# Minibinder edits against a FilR1 middle domain-containing protein

The target is the methanogenesis regulatory protein FilR1 middle domain-containing protein from Methanobrevibacter.

Target sequence: MSSNFDNIDNQERFWEDHAIKSIPTRFLKGISSFSGVSSVKSSITEFAKPINVYLENIKKSTDICMILPVFSKIFMDSIYEALIDHEGHLDLLTTKTIYDLIVKSDSENYFKALVRDKKIDYYIVEDISNIFFTVSDIFASIFLFYDDSVFDNSEMLLVDGESGIEDAYRFYNSYKKYILK

Starting minibinder: MRNLDPVGLSFLDPKGRYYRVYFKVDGKVVGFVRVDAKTRKVLEVSADYPEDIDTMLETVKKL

Here is the predicted structure of the unmutated complex.
């Protein structure tokens, strides 16, 4: 009960403190209804806690769906490791700019090989919402940007309960249908 | 002796105005440096361990 109350208050603050104009209102409402959402925040002694919690979860994942409006080699390398180790799959929504960075950074040809082997299906859209959204078989997560387009790696919404993960997959599939039309 | 491993690629905003270099020790992220893409000036440094900051900044200068 108290964790749900804290999550609701933290989630409202989370939306108010970040740039959300690029996210259609109905999708914001969809996320707010996820079961079991918690917030992972940086602290003075654990600055990188949200990033490390994210990477730990992604490395254990098998089936991953992702809305990717940013590029980071650290995220991509963890995804490649997970897909290879678990014979998993990535469904990826991103932009041309980010796709080009992924390909440019792929000096060991992991992305290329995983696409060839049908372990990655990617979709390039012209405009994507500024929401870094991930859902896998074991978790879902959300990172946002500040108004000046600075990626906020100091706070992440986390879902690790079975019901909330199902909510997150439904969200992803609904968003994918919306953005690809 | 801390073996700081830079992950040499950056987060960019959509307009390419900045990038980040993350640093790992034993597979765990322990900090980052955010850099203005045009001027190369350091915009932000964050580290779990203050003693890593000088090494992180020196490493970023060489990238």
């Amino acid at each position: 009960m108290s964790s749900n109350f804290d999550n609701i208050d933290n989630q409202e603050r989370f939306w108010e403190d970040h740039a959300i104009k690029s996210i259609p209102t109905r999708f914001l409402k969809g996320i707010s209804s996820f079961s079991g959402v918690s917030s992972v925040k940086s602290s003075i002694t654990e600055f990188a806690k949200p990033i490390n919690v994210y990477l730990e979860n992604i490395k254990k994942s098998t089936d991953i769906c992702m809305i990717l409006p940013v590029f980071s080699k650290i995220f991509m390398d963890s995804i490649y490791e997970a897909l290879i180790d678990h014979e998993g799959h990535l469904d990826l929504l991103t932009t041309k700019t980010i796709y080009d960075l992924i390909v440019k950074s792929d000096s060991e040809n992991y992305f290329k090989a995983l696409v060839r082997d049908k372990k990655i299906d990617y979709y390039i859209v012209e405009d994507i919402s500024n929401i870094f959204f991930t859902v896998s078989d074991i978790f879902a997560s959300i990172f946002l940007f500040y108004d000046d387009s600075v990626f906020d790696n100091s706070e992440m919404l986390l879902v690790d309960g079975e019901s909330g993960i199902e909510d997150a997959y439904r969200f992803y599939n609904s968003y994918k249908k919306y953005i690809l039309k | 002796m801390r073996n700081l491993d830079p992950v040499g690629l950056s987060f960019l905003d959509p307009k390419g105005r900045y990038y980040r270099v993350y640093f790992k020790v034993d597979g765990k992220v322990v900090g980052f440096v955010r850099v203005d893409a045009k001027t190369r000036k350091v915009l932000e440094v964050s580290a779990d361990y203050p003693e890593d900051i000088d090494t992180m900044l020196e490493t970023v200068k060489k990238l």

Every structure and every effect on binding described here is computed, not measured.

## Contacts around target F47 and F151

Trial 1 applies L12I+S46A to the starting design, and computed binding goes up. On strand 2, binder L12 only grazes target V70 and F71, whereas the branched I12 rests against target F151. On strand 5, position 46 lies against target F47 as either serine or alanine. Better nonpolar contact may explain the gain, though neither edit is tested alone. Both enter the running best.

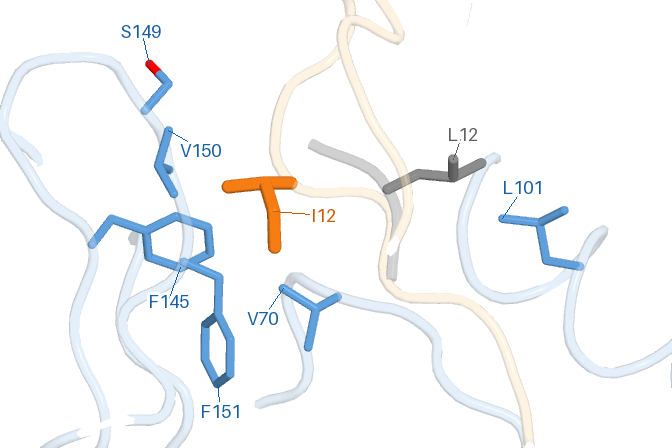
L12I near target V70, L101 and F151, with the old side chain gray, the new one orange and target residues blue. Each close-up shows one of several predicted models, with close polar atoms joined by dashes; the text follows the consensus of the predictions, so the two can differ.

In trial 2, Y18F+A46N comes out behind in the prediction and is dropped. Binder Y18, on strand 3, touches target V150 and hydrogen-bonds to the backbone of target F151. Phenylalanine keeps the ring contact but has no hydroxyl to make the bond. Binder N46 still meets target F47, though a polar amide may suit that ring less well than alanine does.

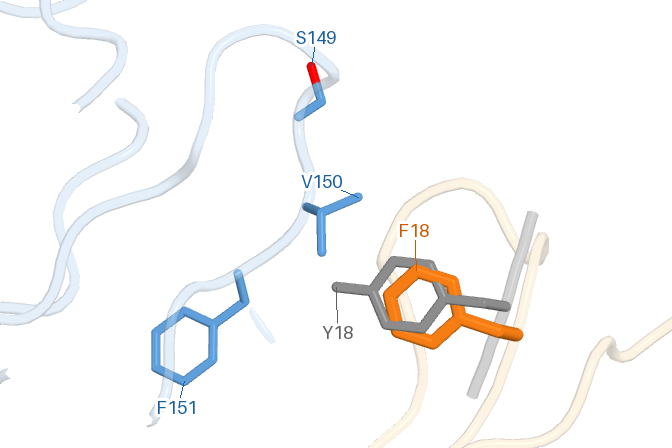
Y18F beside target S149, V150 and F151.

With G8Y+D48I, trial 3 falls far behind in the prediction, and the complex cannot be placed reliably. Binder D48, in a loop, lies against target E46 and hydrogen-bonds to the backbone of target F47, which an isoleucine side chain cannot do. Binder G8 has no stable target contact, but its loop may need glycine's flexibility. The running best stands.

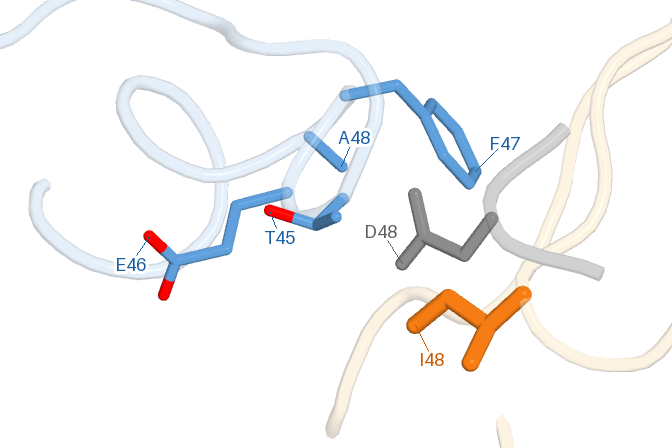
D48I near target T45, E46, F47 and A48.

Trial 4, Y22R+F32L, sends computed binding sharply down and leaves the binding geometry uncertain. Binder Y22, on strand 3, combines a ring against target I74 with a hydrogen bond to target N153, and a flexible, charged arginine is probably a poor substitute. Binder F32, on strand 4, only brushes target F47 and N153, so it has less to lose. Neither edit is kept.

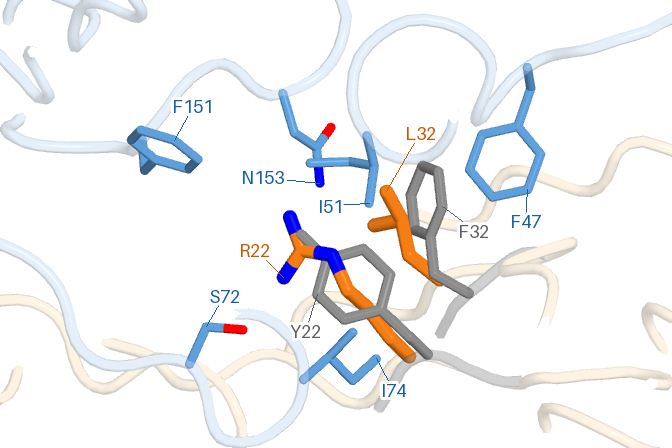
Y22R+F32L with target F47, I74 and N153.

Computed binding goes down with S10D+Y18F in trial 5, and the pair is discarded. On strand 2, binder S10 has little contact with target F71, while D10 sits against target S72 and K73, hydrogen-bonding to S72 and the K73 backbone. Binder Y22 also reaches target I51. Despite these additions, F18 again lacks the bond to target F151. The repeated decline suggests that the tyrosine hydroxyl matters.

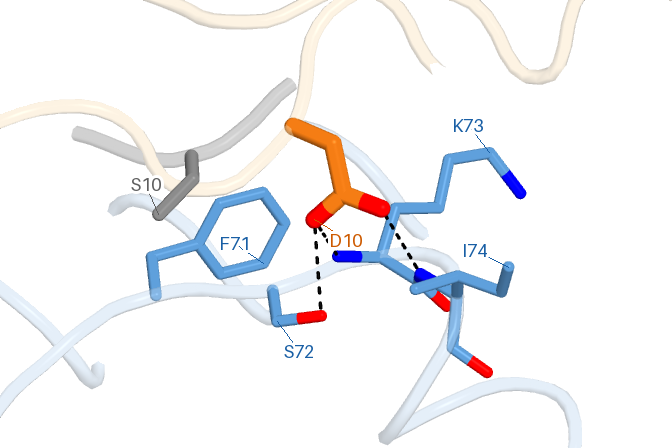
S10D near target S72 and K73, with the old binder laid onto the new pose.

## Binder strands 3 and 4

Trial 6 tests Y22M+K28Y, which comes out behind in the prediction with no dependable placement. Methionine could supply nonpolar contact with target I74, but not tyrosine's hydrogen bond to target N153. Binder K28, on strand 4, only skims target N52, so its contacts say little about a ring there. The running best is unchanged.

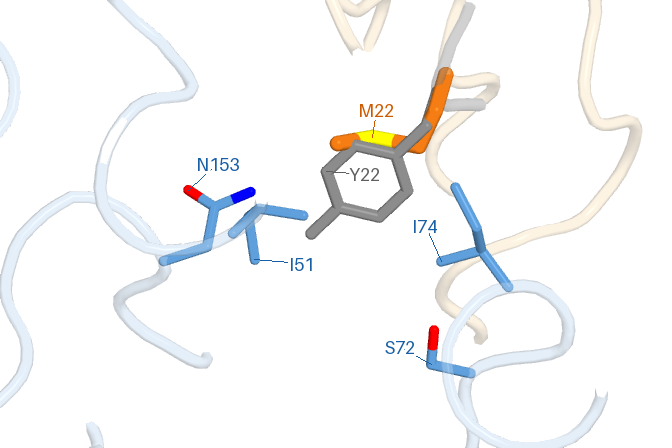
Y22M near target I51, I74 and N153.

R20W+R34Q, in trial 7, lowers computed binding and leaves the complex poorly defined. Binder R20, on strand 3, hydrogen-bonds to the backbone of target F151, and binder R34, on strand 4, lightly touches target V150. A bulky tryptophan may not fit here, and replacing both arginines removes long hydrogen-bond donors from this region. The edits are set aside.

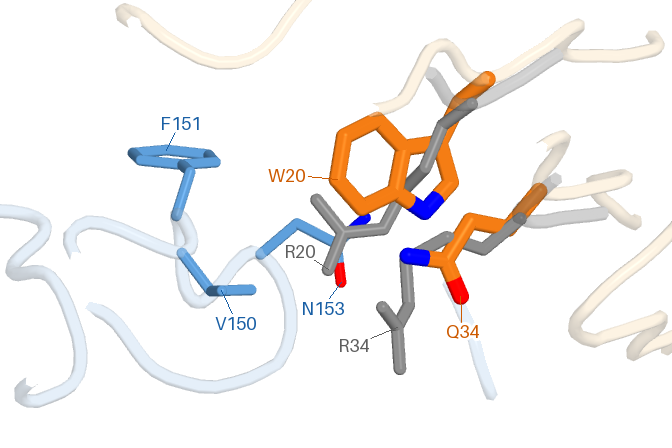
R20W+R34Q beside target V150, F151 and N153.

In trial 8, K24D+K28L comes out behind in the prediction, with an uncertain arrangement, and is not kept. Binder K24, on strand 3, lies against target I74 and near the like charge of target K59. Aspartate would remove that repulsion, but it probably cannot replace the nonpolar stretch of lysine against I74. Removing binder K28, beside target N52, may also contribute.

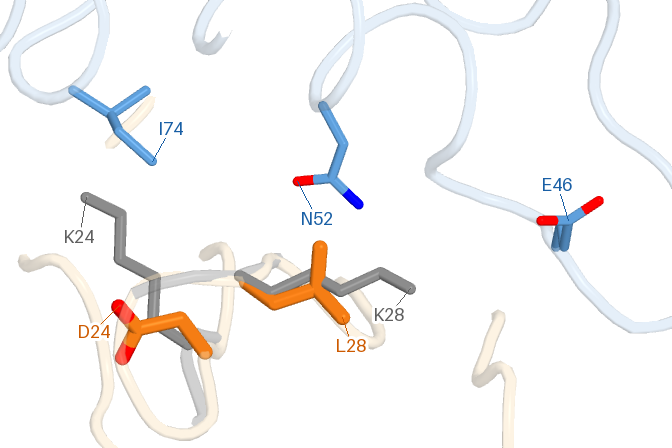
K24D+K28L with target E46, N52 and I74.

Trial 9, F32M+D48E, leaves computed binding about level, so the running best stays. Binder M32 settles against target F47 more fully than phenylalanine does, and binder Y22 picks up target I51. The longer E48 also touches target F47, but gives up aspartate's backbone hydrogen bond and its contact with target E46. Gains and losses may cancel.

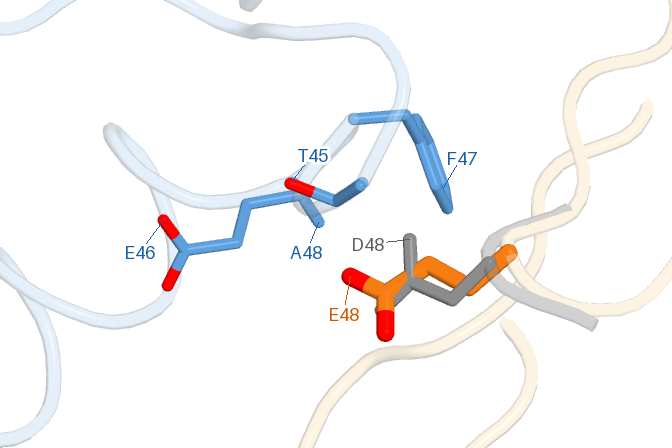
D48E near target T45, E46 and F47.

## The loop at binder position 13

Computed binding drops steeply with D13R+D48Q in trial 10, and no reliable complex emerges. Binder D13, only loosely in contact with target S149, has its charge reversed, while position 48 loses its carboxylate. Both uncharged replacements of binder D48 accompany large predicted losses and glutamate does not, hinting that an acid suits this site by the target F47 backbone. Neither edit is retained.

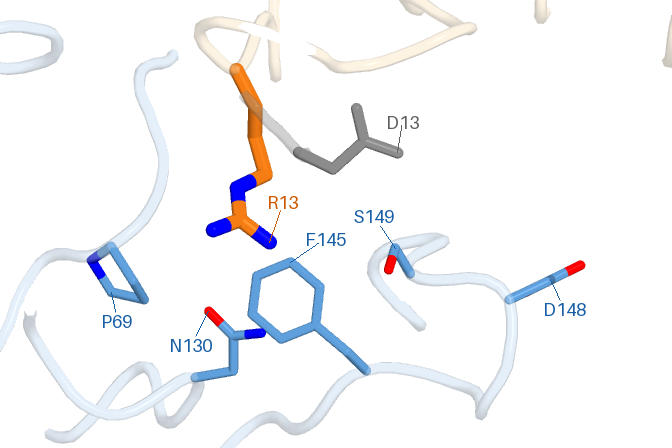
D13R near target N130, D148 and S149, with the variant laid onto the earlier design's pose.

For D13W+F32L, trial 11 predicts essentially no change, and the pair is not adopted. Binder W13 reaches target T97, and binder L32 rests against target F47. Binder R34 gains contact with target V150, and the hydrogen bond to target N153 passes from binder Y22 to R20. Since F32L is tolerated here, Y22R is the likelier cause of the loss in trial 4.

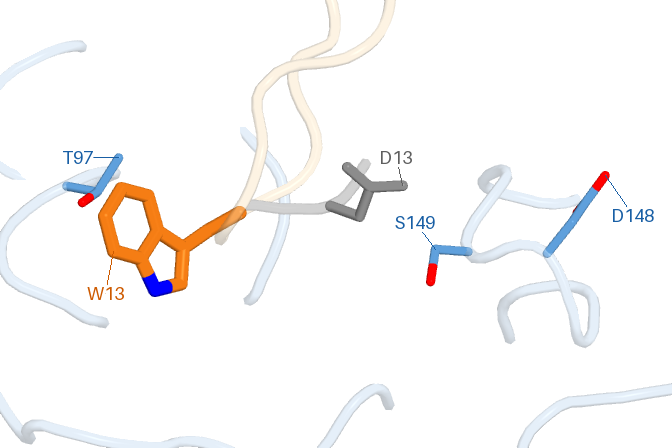
D13W with target T97, D148 and S149.

Trial 12, D13Q+R20L, draws level with the running best in the prediction and does not replace it. Binder Q13 hydrogen-bonds to target N130. Binder L20 loses arginine's bond to the target F151 backbone, but binder R34 takes it over, a backup that trial 7 removes. Binder S10 also bonds to the target F71 backbone, and binder Y22 meets target I51. These additions may offset the loss of R20.

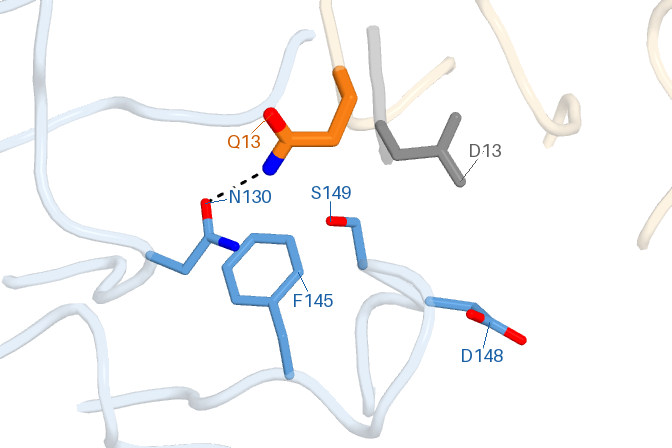
D13Q near target N130, D148 and S149.

## The binder's sheet and flanking loops

In trial 13, K24F+F32M sends computed binding sharply up. Binder F24 keeps the contact with target I74, extends to target L55 and removes the positive charge near target K59. Binder M32 lies against target F47, as V29 now does. Binder K15 and R17 gain contact with target S149, while binder D48 loses touch with target E46. F32M brings no net gain in trial 9, so the ring on this nonpolar patch is the likelier driver, though it is not isolated. Both edits carry forward.

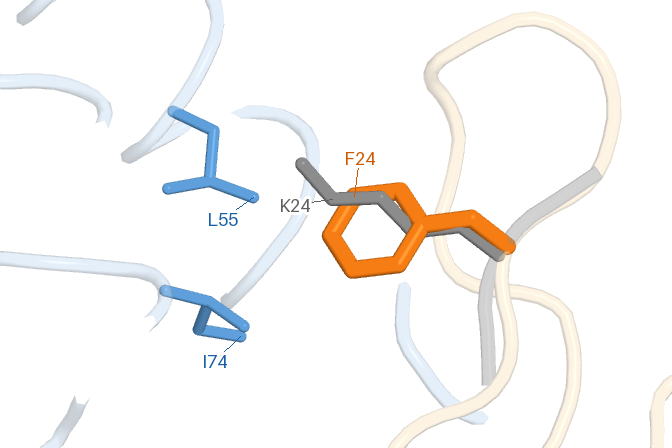
K24F beside target L55 and I74.

Trial 14 makes I12L+K28E and comes out far behind in the prediction, with the binder's placement in doubt. In the running best, binder I12 pairs backbone to backbone with target F71 and nestles against target F71 and L101. Isoleucine favors a strand conformation more than leucine does, which may support that pairing. Charge reversal at binder position 28 could also hurt, although its slight contact with target N52 does not explain how. Both edits are dropped.

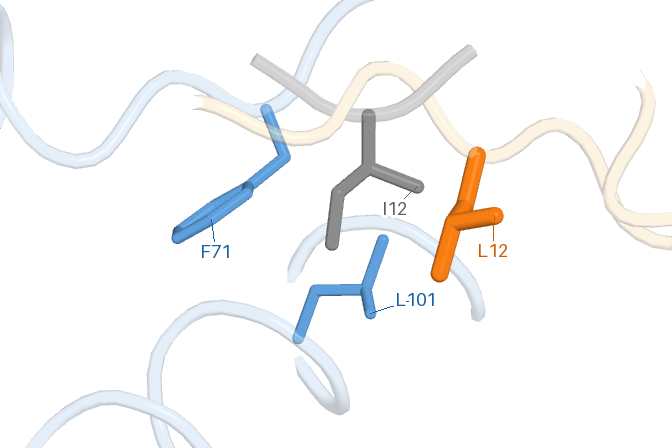
I12L near target F71 and L101, with the variant laid onto the earlier design's pose.

L9M+A46L takes computed binding down in trial 15, leaving the running best in place. Binder loop position 9 only grazes target F71 with either side chain, binder L46 still meets target F47, and binder P14 gains contact with target V70. The contacts do not explain the decline, but together with A46N it suggests that position 46 prefers a small residue.

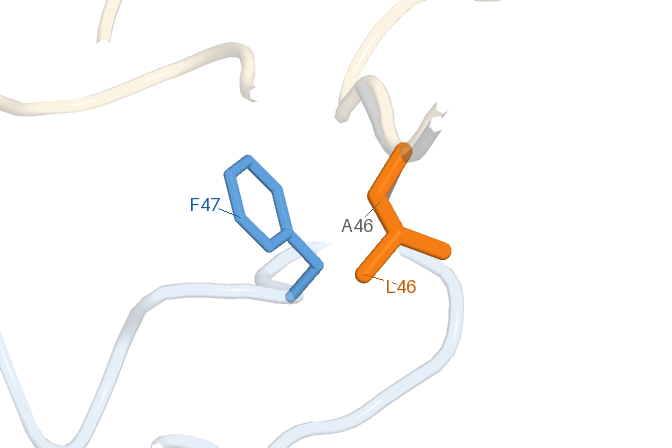
A46L beside target F47.

In trial 16, R17T+A47P comes out behind in the prediction and is discarded. Binder R17 reaches from its loop to hydrogen-bond with the backbone of target D148 and S149, whereas the short threonine makes no lasting contact. Binder P47 skims target I44 and F47 as alanine does, but may distort strand 5. Binder K15 loses its bond to target S149 and binder V29 loses target F47, although binder R34 gains target V150.

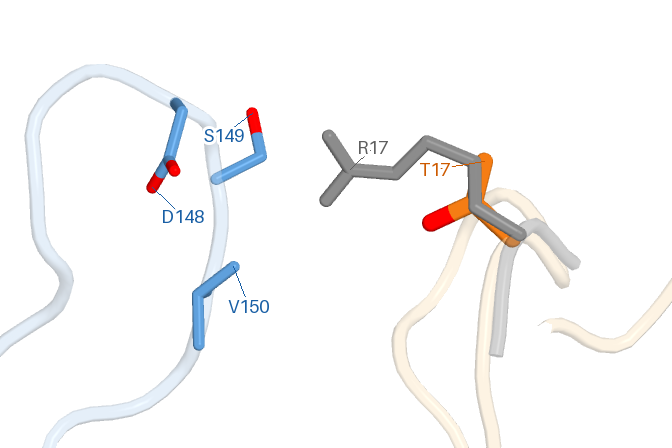
R17T near target D148, S149 and V150.

With F11L+K41E, trial 17 raises computed binding. On strand 2, binder L11 keeps phenylalanine's contacts with target V70 and F151 and adds target S72, perhaps because the smaller side chain seats more easily. Binder R17 no longer rests against target S149 but keeps its hydrogen bonds. Loop position 41 has no stable target contact with either charge, so any effect is presumably indirect. Both edits join the running best.

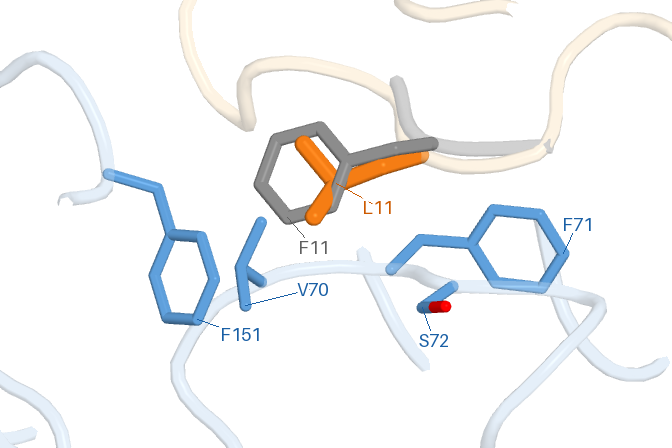
F11L with target V70, F71, S72 and F151.

## The whole interface

The best design overall carries F11L+L12I+K24F+F32M+K41E+S46A. It comes out far ahead of the start in the prediction, and its interface is modelled with confidence.

Final sequence: MRNLDPVGLSLIDPKGRYYRVYFFVDGKVVGMVRVDAKTREVLEVAADYPEDIDTMLETVKKL

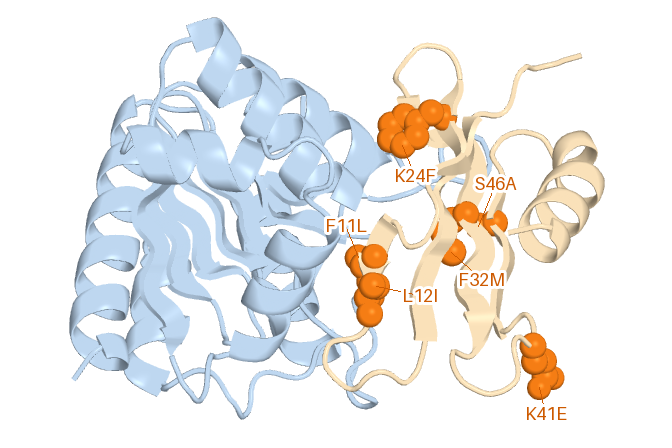
The final complex, with the target pale blue, the binder pale orange and side chains that differ from the start as orange spheres.

The predictions favor a binder strand whose backbone pairs with target F71 to K73, with leucine at binder position 11 against target V70 and F151, and isoleucine at 12 against target F71 and L101. They favor aromatic rings at binder positions 22 and 24, with Y22 bridging target I74 and N153 and F24 covering target L55 and I74. Around target F47, the favored binder has V29, a methionine at 32 and a small residue at 46.

Polar groups matter where the target exposes its backbone. The predictions favor binder R17 for target D148 and S149, the binder Y18 hydroxyl and a nearby arginine for target F151, and an acid at binder position 48 beside target F47. They argue against removing these groups, placing charge at binder position 22 or 24, or enlarging position 46. Every replacement of binder K28 also accompanies a predicted loss, for unclear reasons. Because all edits come in pairs, these single-position preferences remain inferences.